Designing a minibinder against an actinomycete triacylglycerol lipase

How can a small protein grip a surface where leucines and aromatic rings lie among charged and amide side chains? It must cover the greasy parts without leaving polar groups buried and unpaired. This triacylglycerol lipase from Actinomycetes poses that problem for a 93-residue binder.

Target: MTMRRVVAALASAAALTLAAPASAFAADPAPAPAPAPASQPVEPPVMSPHSPEGVPAGPVGPAFLTWPAASTHSKLHPGSRPIGANDWTCKPAAGTRPVVLIPGTGEDAFATWSAYARRLKAAGLCVYTFNVNPVTNPIDEAKPFSGHIRSSAQFLGTFVDRVLASTGAEKVDLVGHSQGGGPLPRAYLKYEGGAVKVNQLIGLVPSNYGTTVYGLDRLLAKEGTPASWALGTNARLHNNYALPEQLMGSPFLTELNAGGLTQPGVKYTVITTRYDDVVTPWTNALIHEPGVTNIVMQDLCRLDHTDHFGFTYDPVALQVVLNTLQPARAKAPLCVYVPGYVQ

Starting binder: MKLSKDSNLTDEEVKEFFKEIAEDLKDVKGGEDYAKLLENSDDLATGLVALILPYIDVDFFSPEMMKIRRKIRRFLRKNKLTFEEFVEKHSKD

All structures are computed, and each outcome is inferred from the modelled interface rather than measured. Every trial alters the best design so far, called the reference. Replacements are always in the binder.

1. Q: What follows from Tyr34 to Phe, Lys36 to Gln and Lys92 to Arg? A: A large predicted loss. Tyr34, in helix 2, originally rests on target Leu10, while neither lysine makes steady contact. The variant cannot be placed reliably, so contacts offer no explanation. The starting design remains the reference.

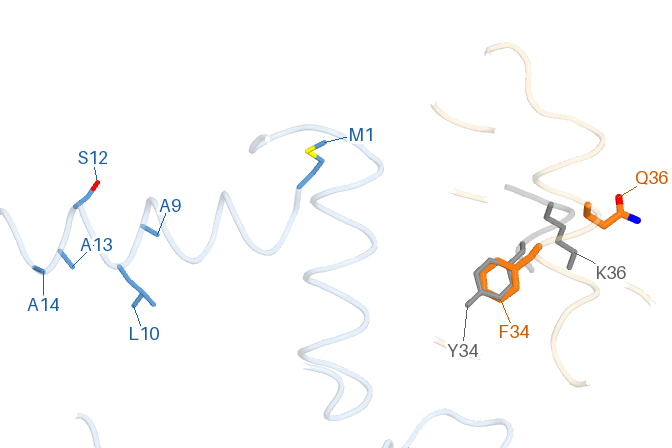
Tyr34 to Phe and Lys36 to Gln near target Leu10 and Ala13, with old side chains gray, new ones orange and target residues blue. Throughout, dashed lines are the polar contacts of just the one model drawn; the description keeps to bonds found in a majority of the models.

2. Q: How does Asp33 to Phe fare in helix 2? A: It is predicted to be beneficial and is kept. The aspartate has no stable partner, whereas the ring lies against target Thr233, Asn234 and Leu237, probably shielding their nonpolar surfaces from water. The binder shifts: its Tyr34 hydrogen-bonds to target Asn234, and its Thr46 reaches target Pro226 and Ala227.

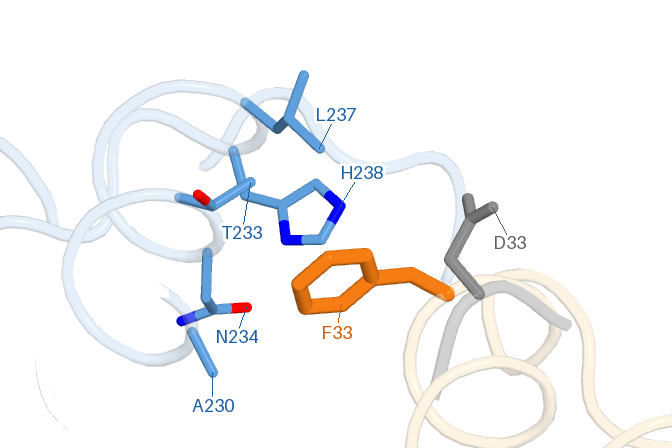
Asp33 to Phe beside target Thr233, Asn234 and Leu237.

3. Q: What about Thr46 to Glu, Phe60 to Tyr and Glu84 to Asp? A: The variant ranks far worse and is dropped. In helix 3, Glu46 gives up threonine's contact with target Pro226 and its hydrogen bond to the Ala227 backbone. Loop residue Tyr60 finds target Phe309, and Asp84 in helix 5 retains the salt bridge to target Arg218. Binder Phe33 loses its packing, which may outweigh these contacts.

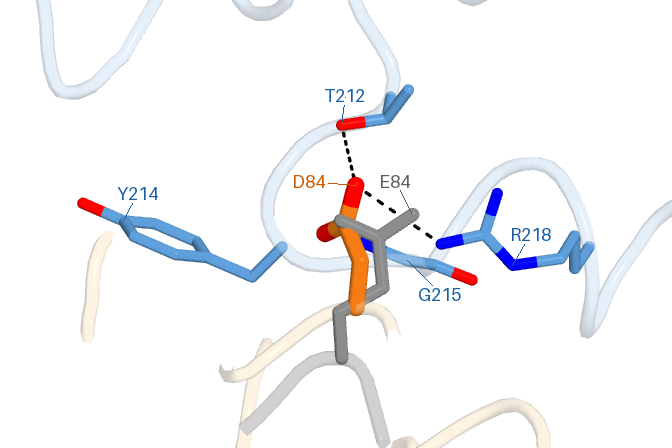
Glu84 to Asp with target Thr212, Tyr214 and Arg218.

4. Q: What comes of Asp43 to Ser, Ala45 to Leu and Glu84 to Ser? A: A large predicted loss, so none is retained. Leu45 in helix 3 settles against target Leu219, but loop residue Ser43 leaves target Pro226. Short, uncharged Ser84 keeps neither glutamate's salt bridge to target Arg218 nor its contact with Tyr214. Any of the three could be responsible.

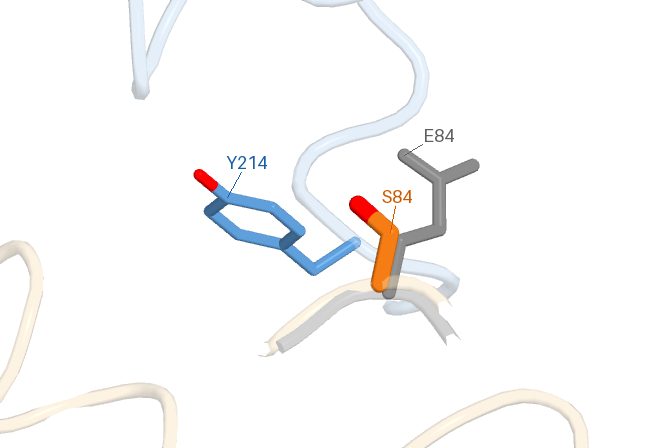
Glu84 to Ser near target Tyr214.

5. Q: What does Lys29 to Trp do in a binder loop? A: It is predicted to be strongly deleterious and is discarded. Lysine only grazes target Pro138 and Ile139; tryptophan rests on Lys75 and hydrogen-bonds to the Ile139 backbone. However, binder Phe33 loses target Thr233 and Leu237, and binder Tyr34 loses its hydrogen bond. Accommodating the bulky ring apparently costs better contacts elsewhere.

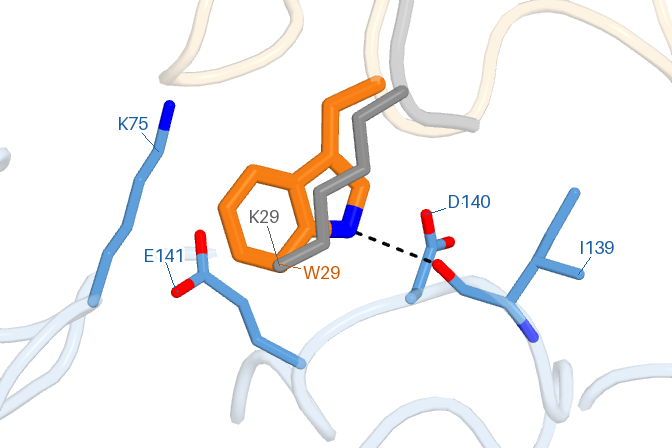
Lys29 to Trp beside target Lys75 and Ile139.

6. Q: How do Phe33 to Asn, Tyr34 to Gln and Asp57 to Gln compare? A: They rank far worse, leaving the reference unchanged. The binder sits differently, neither helix 2 amide holds the target, and loop residue 57 loses its salt bridge to target Lys143. Removing both aromatic rings plausibly leaves too little nonpolar surface to anchor this helix.

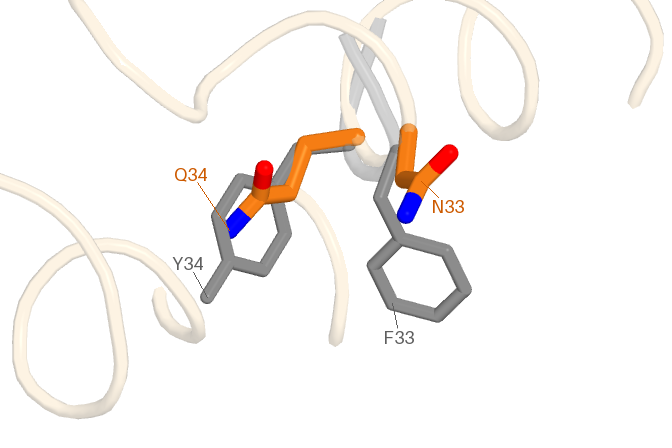
Phe33 to Asn and Tyr34 to Gln, with no target residue near enough to draw.

7. Q: What is the effect of Thr46 to Met, Val49 to Tyr and Phe60 to Met? A: The set brings a large predicted loss and is rejected. Val49 in helix 3 nestles among target Leu216, Leu219, Ala227, Ala230 and Leu231; tyrosine keeps only Leu216, suggesting it is too large. Met46 moves to target Leu10, Met60 loses a faint contact with target Trp67, and binder Phe33 disengages.

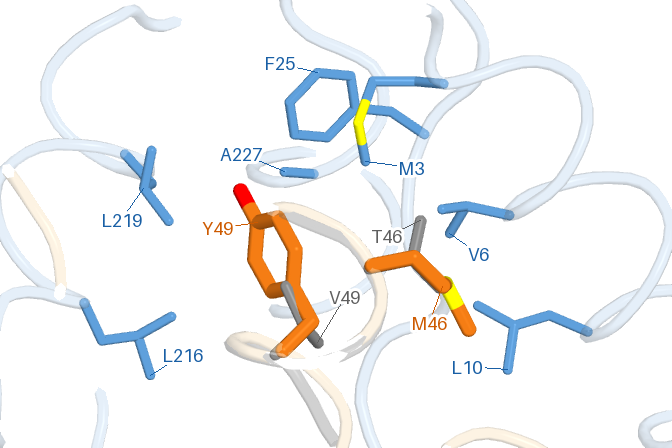
Val49 to Tyr and Thr46 to Met near target Leu10, Leu216, Leu219 and Ala227.

8. Q: And Gly30 to Met, Thr46 to Phe and Phe61 to Met? A: These rank worse and are set aside. Loop residue Met61 gains packing against target Trp67, Phe309 and Tyr341, while Met30 finds no partner. Phe46 merely brushes target Ala227, without threonine's hydrogen bond, and binder Phe33 again loses its seat. The new loop contacts seem a poor exchange.

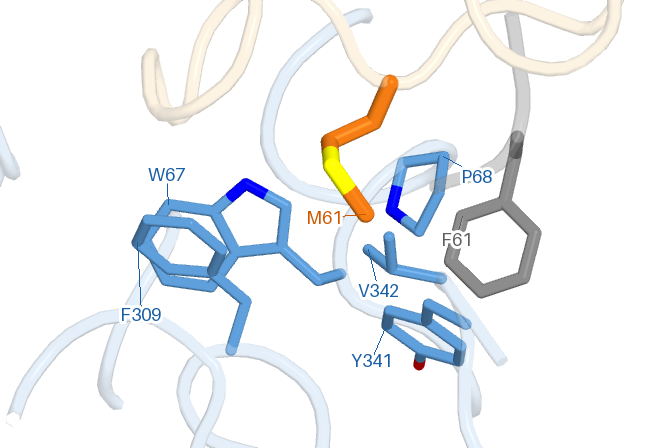
Phe61 to Met among target Trp67, Phe309 and Tyr341.

9. Q: What results from Ala45 to Lys, Asp57 to Gln and Arg73 to Lys? A: A predicted gain, and all three enter the reference. Lys45 reaches target Leu219, presumably through its hydrocarbon stem. Gln57 trades the salt bridge with target Lys143 for hydrogen bonds to Asn234 and Asn240, natural partners for an amide. Lys73 in helix 4 loses arginine's hydrogen bond to target Gln343. Their separate contributions are unknown.

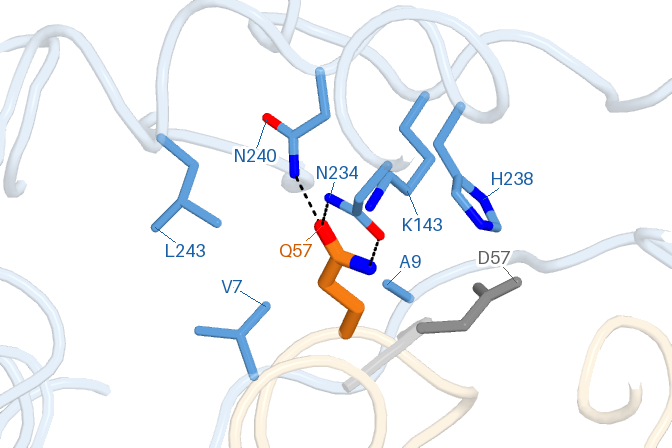
Asp57 to Gln with target Lys143, Asn234 and Asn240.

10. Q: Where do Val49 to Glu, Leu53 to Phe and Lys73 to Arg lead? A: They are predicted to be strongly deleterious and are abandoned. The binder adopts another orientation, with Glu49 out of contact, probably because a carboxylate is costly to bury among the target's leucines. Phe53 in helix 3 exchanges target Leu231 and Asn234 for Ala227 and Ala230, while Arg73 only skims the target.

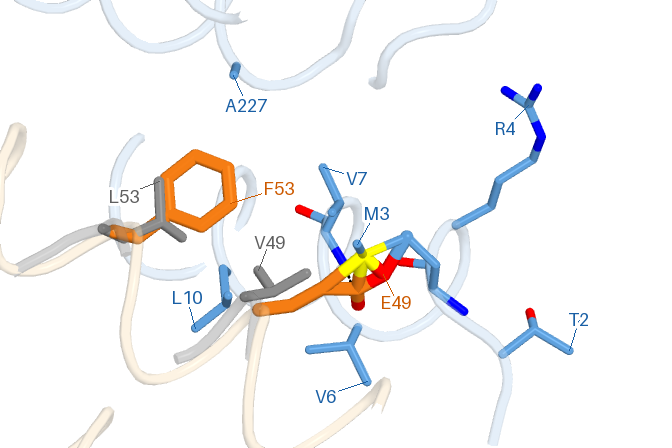
Val49 to Glu and Leu53 to Phe near target Val6, Leu10 and Ala227.

11. Q: How does Phe33 to Ile perform? A: It ranks worse, so phenylalanine stays. The ring spans target Trp229, Thr233, Asn234 and Leu237, but isoleucine just grazes Leu237 and His238. This single replacement suggests that hydrophobicity alone is insufficient here: the ring's reach and flat face also seem to matter.

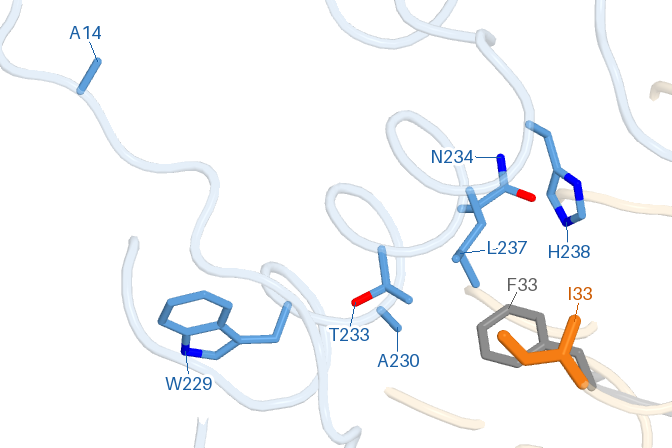
Phe33 to Ile near target Trp229, Leu237 and His238.

12. Q: What happens with Phe33 to Leu, Asp59 to Val and Phe83 to Leu? A: The result ranks far worse and is not kept. Leu33 makes only glancing contacts, echoing isoleucine. Loop residue 59 moves from target Lys75 to Lys143. Leu83 in helix 5 still meets target Tyr214, although binder Ile52 and Leu53 lose target Tyr214 and Leu231, respectively. The loss may therefore extend beyond position 33.

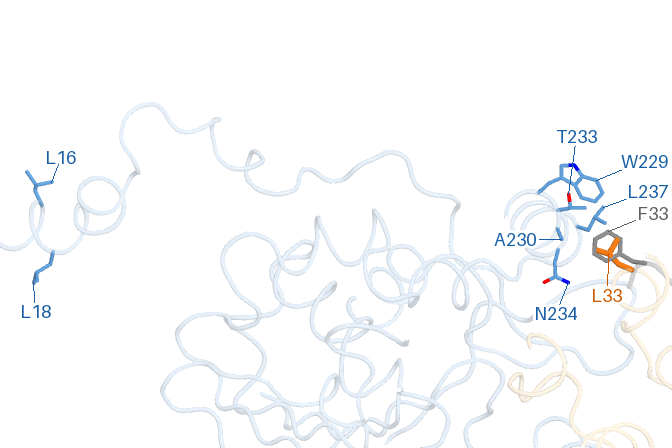
Phe33 to Leu beside target Ala230, Thr233 and Asn234.

13. Q: What about Tyr34 to Gln, Thr46 to Val and Pro54 to Val? A: Together they are predicted to be beneficial and become the reference. Gln34, now alongside Phe33, retains the hydrogen bond to target Asn234 but loses the one to His238. Val46, similar in size to threonine, swaps a backbone hydrogen bond for nonpolar contact with target Pro226. Position 54 stays out of contact, though removing proline may steady helix 3. Binder Leu37 and Val49 gain target Ala230 and Leu231, respectively. No replacement can be credited alone.

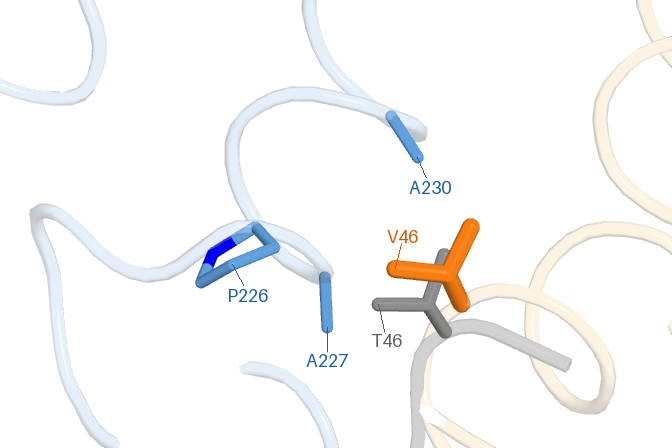
Thr46 to Val beside target Pro226 and Ala227.

14. Q: How do Leu37 to Ser, Phe61 to Met and Glu84 to Ala fare? A: A predicted loss, so the reference stands. Ser37 in helix 2 lets go of target Ala230. Ala84 still touches target Tyr214 but cannot hydrogen-bond to Thr212 or pair with Arg218. Met61's added packing on target Lys75 and Leu76 apparently fails to compensate.

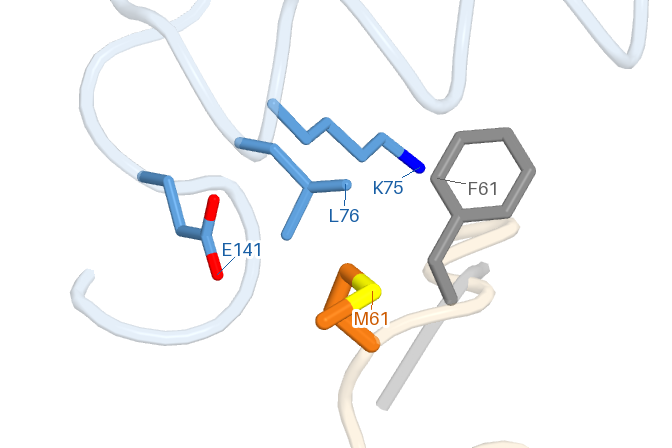
Phe61 to Met with target Lys75 and Leu76.

The best design comes from trial 13 and ranks far better than the start, with a confidently predicted interface. It carries Phe33, Gln34, Lys45, Val46, Val54, Gln57 and Lys73.

Final binder: MKLSKDSNLTDEEVKEFFKEIAEDLKDVKGGEFQAKLLENSDDLKVGLVALILVYIQVDFFSPEMMKIRRKIKRFLRKNKLTFEEFVEKHSKD

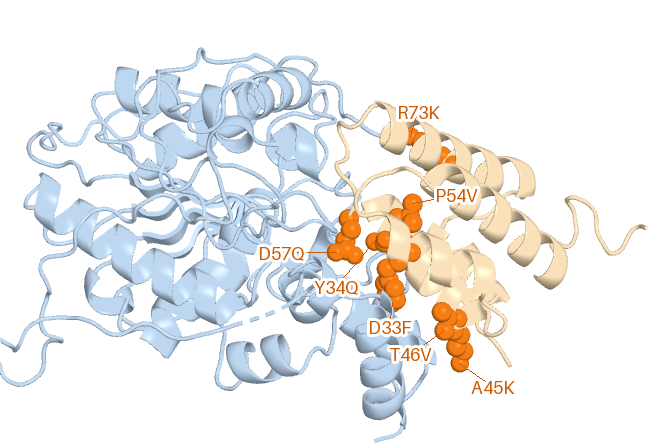
The final complex, with the target pale blue, the binder pale orange and side chains that differ from the start as orange spheres.

For this target, the predictions favor phenylalanine at binder position 33, lying across target Trp229, Thr233, Asn234 and Leu237, with a hydrogen-bonding neighbor at 34 for Asn234. In helix 3 they favor compact valines at 46 and 49, which join Leu48, Ile52, Leu53 and Ile56 in covering the target's nonpolar surface, including Tyr214, Leu216, Leu219, Pro226 and Leu231. Binder Phe83 and Val87 extend that cover, while Glu84 and Glu88 pair with target Arg218, and Asp59 with target Lys75.

The predictions disfavor smaller side chains at 33 and loop contacts won by dislodging that ring. Bulk or charge at 46 and 49 and shorter residues at 84 also look best avoided, although these are tested only alongside other replacements.